Shaping a minibinder against an oxidoreductase

The target was an oxidoreductase, or possibly one domain of it, and the binder was a small helical protein of 64 residues.

Target sequence: MEITIFGKGNMGQAIGHNFEIAGHEVTYYGSKDQATTLGEIVIMAVPYPALAALAKQYATQLKGKIVVDITNPLNFDTWDDLVVPADSSAAQELQQQLPDSQVLKAFNTTFAATLQSGQVNGKEPTTVLVAGNDDSAKQRFTRALADSPLEVKDAGKLKRARELEAMGFMQMTLAASEQIGWTGGFAVVK

Starting binder: MDLAKLRKAKRLLRAYLAQYFGEDEEDDDDYLEILARITRAIYRRFLGGEDVSLDELRDFVRSN

Modelled complex:
């Protein structure tokens, strides 16, 4: 399977690493690159403010693709709120912008170091929570990671991205206040 | 303006920005603007700093 990752930061690299372990071909693009052909799964590993413009740039090539929003729509001027309406999410806005794509919310509740290692705090397996309206898209995403160290759990319909973005915001707040490190964060235990 | 707290805010922020930006993007104007804005937010929100203008933070991140 062909995977495209927009974003060459630590999140993009850690996500791509897991798809490579699972046996897929991964192509990475940074902000200065121009992509021509996109894979079947496209990871938007960019900060939230860049998301809408990136989706607009590739809207035609994104038709029929699984598009993964990994962002946390944090207000960078305050660090005290999310910049999306309380009854929506960054992922729902992206789905509205890309009606012919299958938008998933995933990876936003994990730090790059825990995706890279497959463990939270060296103890708990790293769990990716995935939300989306298309069950086949979630199944294809989950199967694409099945041979990776990551555990993938279905978090429900795309409107659950509202809760996932709140989780991501809280996790980043704990890191910014130095209550956790970047190898920590939330874990899902049975 | 507490320079030690601002440098601490910048260090915390660099770890955050490294999640999304590669090393070849660290001198982009968009990167530097985001660096200034979040440095200001961390300085005020988590380190007890006074409210400093964004222009002062832009100058700080360019010089440091």
């Amino acid at each position: 399977m062909e995977i495209t990752i927009f974003g060459k930061g630590n999140m993009g690299q850690a996500i791509g690493h897991n798809f490579e372990i699972a046996g897929h071909e991964v192509t990475y693009y940074g902000s200065k690159d121009q992509a021509t052909t996109l894979g079947e799964i496209v990871i938007m590993a960019v900060p939230y403010p860049a998301l809408a413009a990136l989706a607009k740039q590739y809207a035609t090539q994104l038709k029929g693709k699984i598009v993964v929003d990994i962002t946390n729509p944090l207000n960078f001027d305050t660090w005290d709120d999310l910049v999306v309406p309380a009854d929506s999410s960054a992922a729902q806005e992206l789905q509205q912008q890309l009606p012919d794509s299958q938008v998933l919310k995933a990876f936003n509740t994990t730090f790059a170091a825990t995706l890279q290692s497959g463990q939270v705090n060296g103890k708990e397996p790293t769990t990716v929570l995935v939300a989306g309206n298309d069950d086949s898209a979630k199944q294809r995403f989950t199967r694409a990671l099945a041979d990776s160290p990551l555990e993938v759990k279905d978090a429900g319909k795309l409107k659950r991205a509202r809760e996932l973005e709140a989780m991501g915001f809280m996790q980043m707040t704990l890191a910014a206040s130095e209550q956790i490190g970047w190898t920590g964060g939330f874990a899902v235990v049975k | 303006m507490d320079l030690a707290k601002l440098r601490k805010a910048k260090r915390l922020l660099r770890a955050y920005l490294a999640q999304y930006f590669g090393e070849d993007e660290e001198d982009d104007d968009d990167y530097l603007e985001i660096l200034a804005r979040i440095t200001r937010a961390i300085y005020r929100r988590f380190l007890g700093g006074e409210d400093v203008s964004l222009d002062e933070l832009r100058d700080f991140v360019r010089s440091n």

The site combined nonpolar side chains (Met11, Val46, Pro47, Phe76, Trp79, Trp182) with acidic ones (Asp77, Asp80, Glu178). The binder faced it with two helices and the loop between them. All structures and binding effects described here were computed rather than measured.

The first step introduced R45E into the binder's second helix and produced no net change in predicted binding. Arg45 had formed a salt bridge with the target's Asp80, whereas glutamate only grazed the target's Thr78. That bridge therefore seemed dispensable, but with nothing gained, the starting binder remained the best design so far.

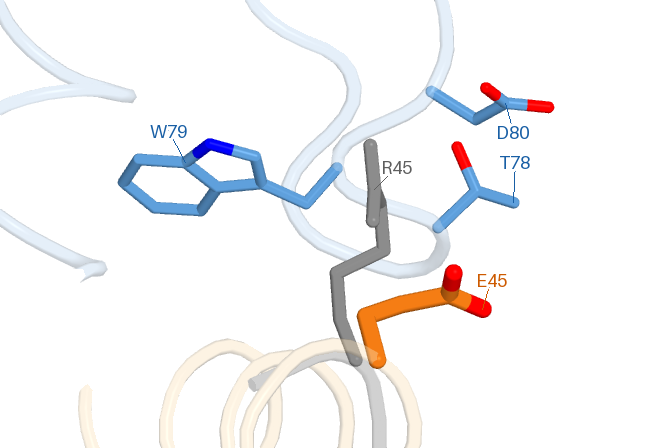
R45E near the target's Thr78, Trp79 and Asp80, with the old side chain gray, the new one orange and target residues blue. These views use one predicted model apiece and draw its polar contacts as dashes; only those that persist from model to model count as bonds in the text.

As a result of Y16M, R37L and F46Q together, predicted affinity decreased. The binder's Tyr16 had rested against the target's Phe76, Met172 and Trp182, its Arg37 had paired with Asp77, and its Phe46 had covered Trp79 and the helix around Ala176. The variant could not be placed reliably on the target, so blame could not be divided, and it was dropped.

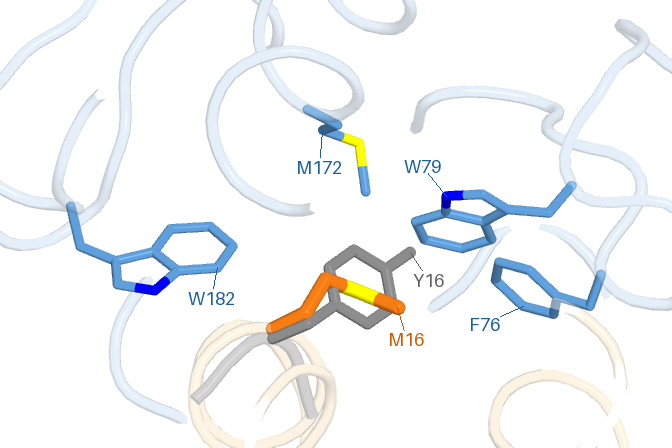
Y16M beside the target's Phe76, Trp79, Met172 and Trp182.

The variant with A18F and D24N looked like a weaker binder in the prediction and was set aside. The binder's Ala18 and Asp24 had made backbone hydrogen bonds with the target's Asn10 and Lys32, respectively. Phenylalanine may have crowded Asn10, but the new binding arrangement was too uncertain to tell.

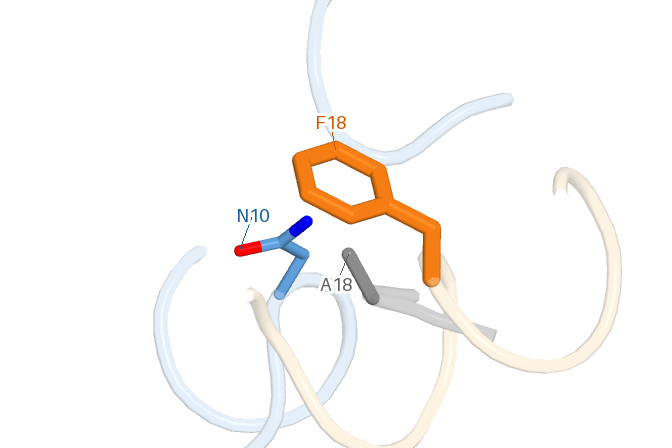
A18F next to the target's Asn10.

Next came I34V with A41L, which lowered the modelled affinity. In the second helix, Ile34 had touched the target's Phe76, and Ala41 its Thr78. Leucine may have been too large for the space alanine filled, although again no dependable complex emerged. Neither replacement was kept.

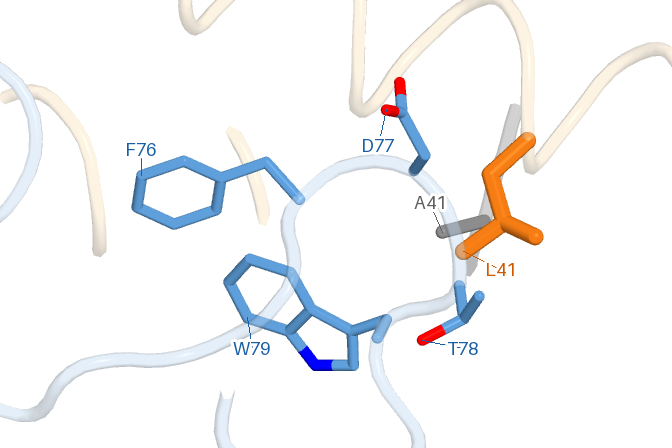
A41L facing the target's Phe76, Asp77, Thr78 and Trp79.

With A18S in place, predicted binding rose. Serine preserved the backbone hydrogen bond to the target's Asn10 and added another bond to that residue, suggesting that a small hydroxyl suited this polar spot. The binder's Tyr16 also reached the target's Trp79, and its Gln19 reached Trp182. This became the best design so far.

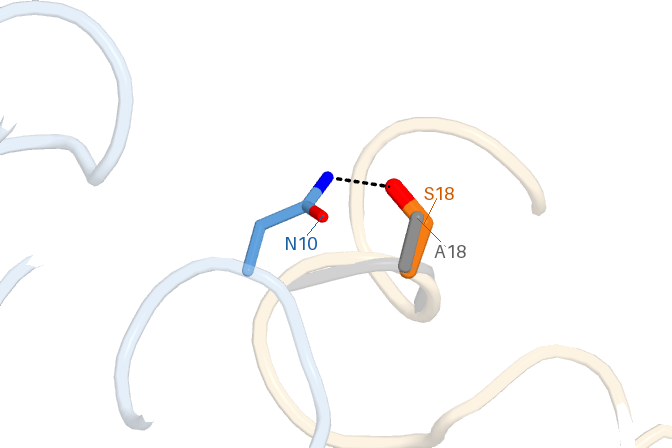
A18S next to the target's Asn10.

A step combining Q19A and R44Q seemed to hurt binding in the model. Alanine at binder position 19 kept the backbone bonds to the target's Asn10 and Met11, but lost glutamine's contact with Trp182 and its hydrogen bond to the Ala112 backbone. The binder's Arg44 had only brushed the target's Asp77, and Gln44 found no stable partner. The shortening at 19 was the likelier cause, and both were discarded.

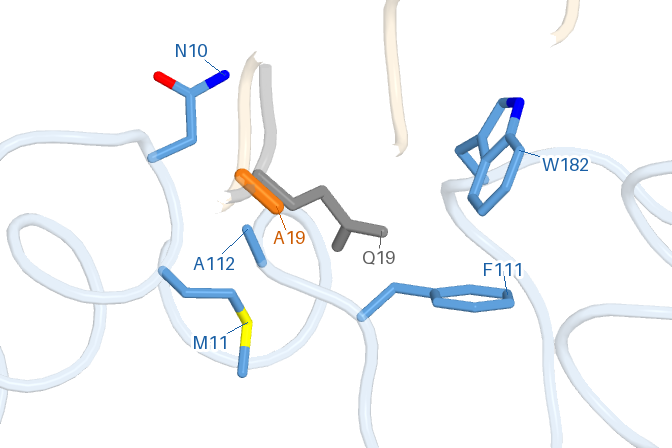
Q19A among the target's Asn10, Met11, Phe111, Ala112 and Trp182.

Introduced into the best design so far, Y20S produced a large loss in predicted binding. At the end of the first helix, the binder's Tyr20 had lain across the target's Val46 and Pro47, while serine reached only Pro47. This nonpolar patch apparently needed a broad side chain, so tyrosine stayed.

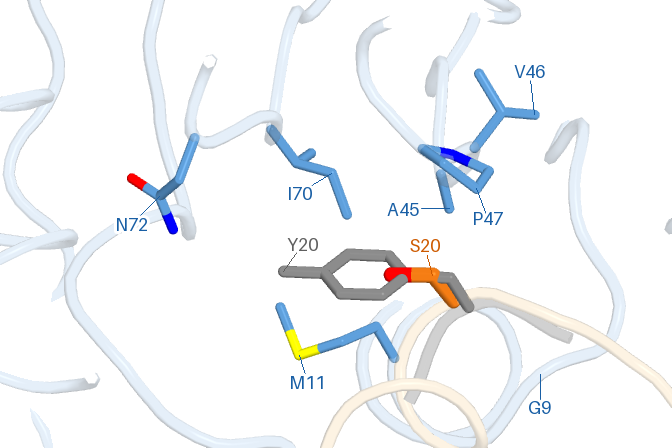
Y20S near the target's Met11, Ala45, Val46 and Pro47.

As a result of L12I, I34L and I42V, computed affinity increased. The binder's Ile12 kept leucine's contact with the target's Glu178 and added Ala176. Its Leu34 touched Pro47 as well as Phe76, and its Val42 still met Trp79. Reshaping these hydrophobic side chains probably improved the fit, and all were carried forward.

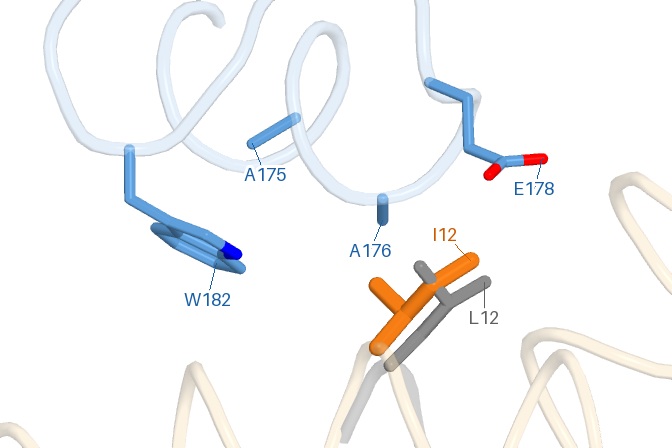
L12I beside the target's Ala175, Ala176, Glu178 and Trp182.

The variant with A15E and G22P was predicted to bind better than the best design so far, and replaced it. The binder's Glu15 lay against the target's Trp182, as alanine had. In the loop, Gly22 had hardly reached the target, whereas proline settled against the target's Lys8 and may have stiffened the turn. The gain came although the binder's Glu25 lost a hydrogen bond to the backbone of the target's Ser31.

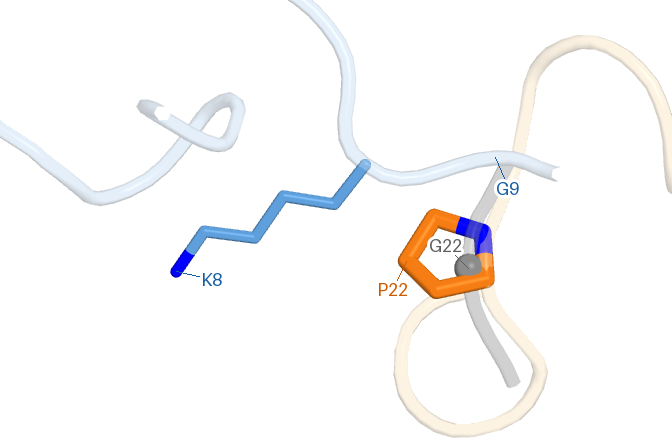
G22P near the target's Lys8 and Gly9.

Together, F21I, R37L and F46Y sharply lowered predicted affinity. The binder's Ile21 and Tyr46 kept the partners of the phenylalanines they replaced. Its Leu37 touched the target's Phe76 and Asp77 but could not form arginine's salt bridge, though the binder's Arg40 took that over. Its Gln19 also lost contact with the target's Met11. These changes did not readily explain so large a drop, and the set was rejected.

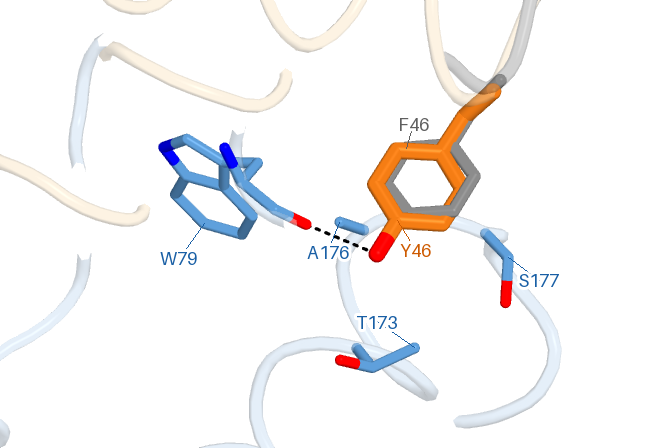
F46Y against the target's Trp79, Thr173, Ala176 and Ser177.

With E15F, Y16V and Y20T in place, modelled binding fell steeply. The binder's Phe15 still met the target's Trp182, but its Val16 no longer reached Met172. Its Thr20 still touched Val46 and Pro47, presumably with less surface than a ring. The second helix also lost contacts with the target's Phe76 and Asp77. Shrinking both tyrosines was a plausible cause, and nothing was kept.

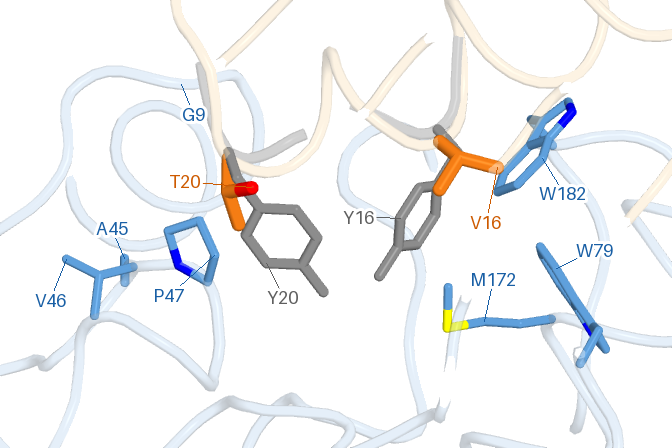
Y20T and Y16V with the target's Val46, Pro47, Trp79, Met172 and Trp182.

On its own, Q19F appeared to help predicted binding. The binder's Phe19 gave up glutamine's hydrogen bond to the target's Ala112, but kept the backbone bonds and nestled among Met11, Phe111, Ala112 and Trp182. The binder's Ile12 also gained packing and a backbone hydrogen bond with Trp182. Filling this largely nonpolar pocket seemed worth more than the polar bond, and the replacement was adopted.

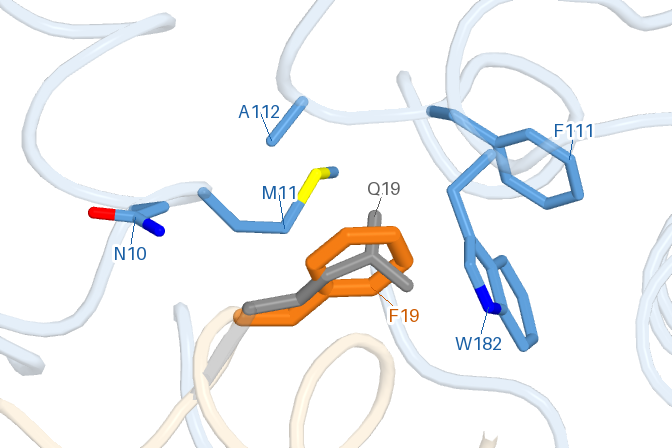
Q19F among the target's Asn10, Met11, Phe111, Ala112 and Trp182.

Added to that design, K8R and L13M produced a gain in predicted binding. The binder's Arg8 maintained lysine's salt bridge with the target's Glu178. Its Leu13 had touched only Trp79, while the longer, flexible methionine also reached Ala176 and Trp182. That reach may explain the gain, though it was not tested alone. Both were retained.

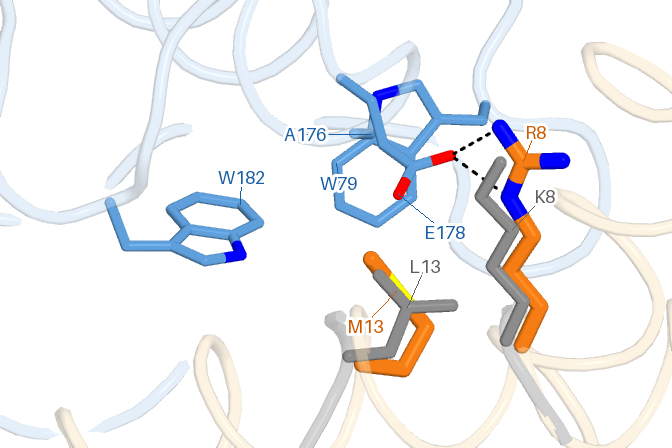
L13M and K8R with the target's Trp79, Ala176, Glu178 and Trp182.

As a result of R8Y, R44N and F46I, expected affinity decreased. The binder's Tyr8 touched the target's Glu178 without a salt bridge, and its Asn44 lost arginine's faint contacts. Its Ile46 held Trp79 and Ser177 but no longer covered Thr173 or Ala176, and its Ile12 lost several interactions. Both the missing charge and the smaller side chain at 46 could have contributed, and the variant was dropped.

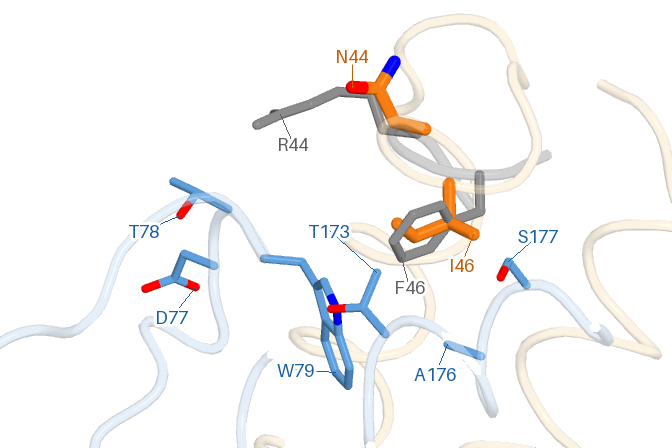
F46I and R44N near the target's Asp77, Trp79, Thr173, Ala176 and Ser177.

The variant with E15D, Y20D and R37F looked like a far weaker binder in the model and was not kept. The binder's Asp15 scarcely reached the target's Trp182, and its Asp20 left Ala45, Val46 and Pro47 altogether. Its Phe37 touched Phe76 and Asp77, with the binder's Arg40 again supplying the salt bridge. A small charged residue probably suited the nonpolar patch at 20 poorly, consistent with the earlier losses there.

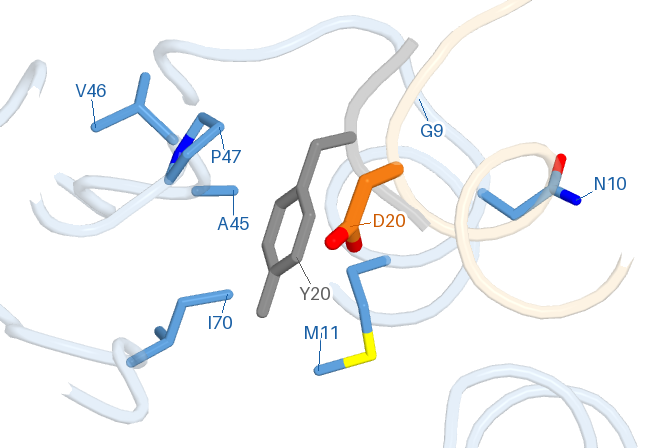
Y20D near the target's Met11, Ala45, Val46 and Pro47.

The best design overall carried K8R, L12I, L13M, A15E, A18S, Q19F, G22P, I34L and I42V. It was predicted to bind far better than the start, with a confidently modelled interface.

Final binder: MDLAKLRRAKRIMREYLSFYFPEDEEDDDDYLELLARITRAVYRRFLGGEDVSLDELRDFVRSN

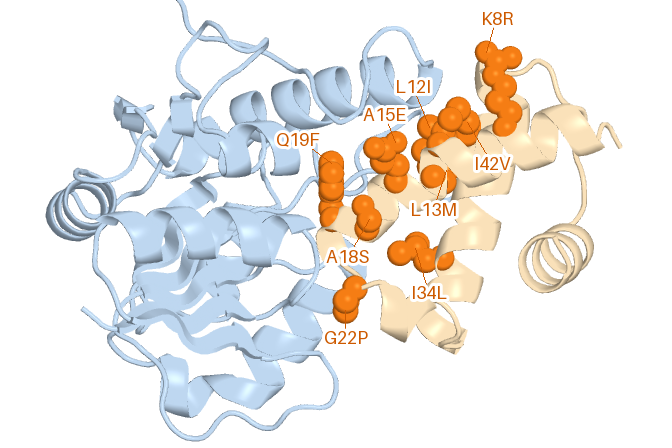
The final complex, with the target pale blue, the binder pale orange and side chains that differ from the start as orange spheres.

For this target, the predictions favored a binder with a hydrophobic face anchored by aromatic rings. Single replacements gave the clearest support: Tyr20 over the target's Val46 and Pro47, Phe19 in the pocket between Met11 and Trp182, and a small, hydrogen-bonding Ser18 beside Asn10.

Grouped replacements more tentatively favored keeping the binder's Tyr16 and Phe46, with Ile12, Met13, Leu34 and Val42 filling in around the target's Phe76, Trp79 and Trp182, and Glu15 and Pro22 alongside. Positive charge at binder positions 8 and 37 appeared to suit the target's Glu178 and Asp77, while the charge at 45 seemed optional. The predictions argued most strongly against small polar residues at 20, and less certainly against shrinking 16, 19 or 46 or adding bulk at 18 or 41.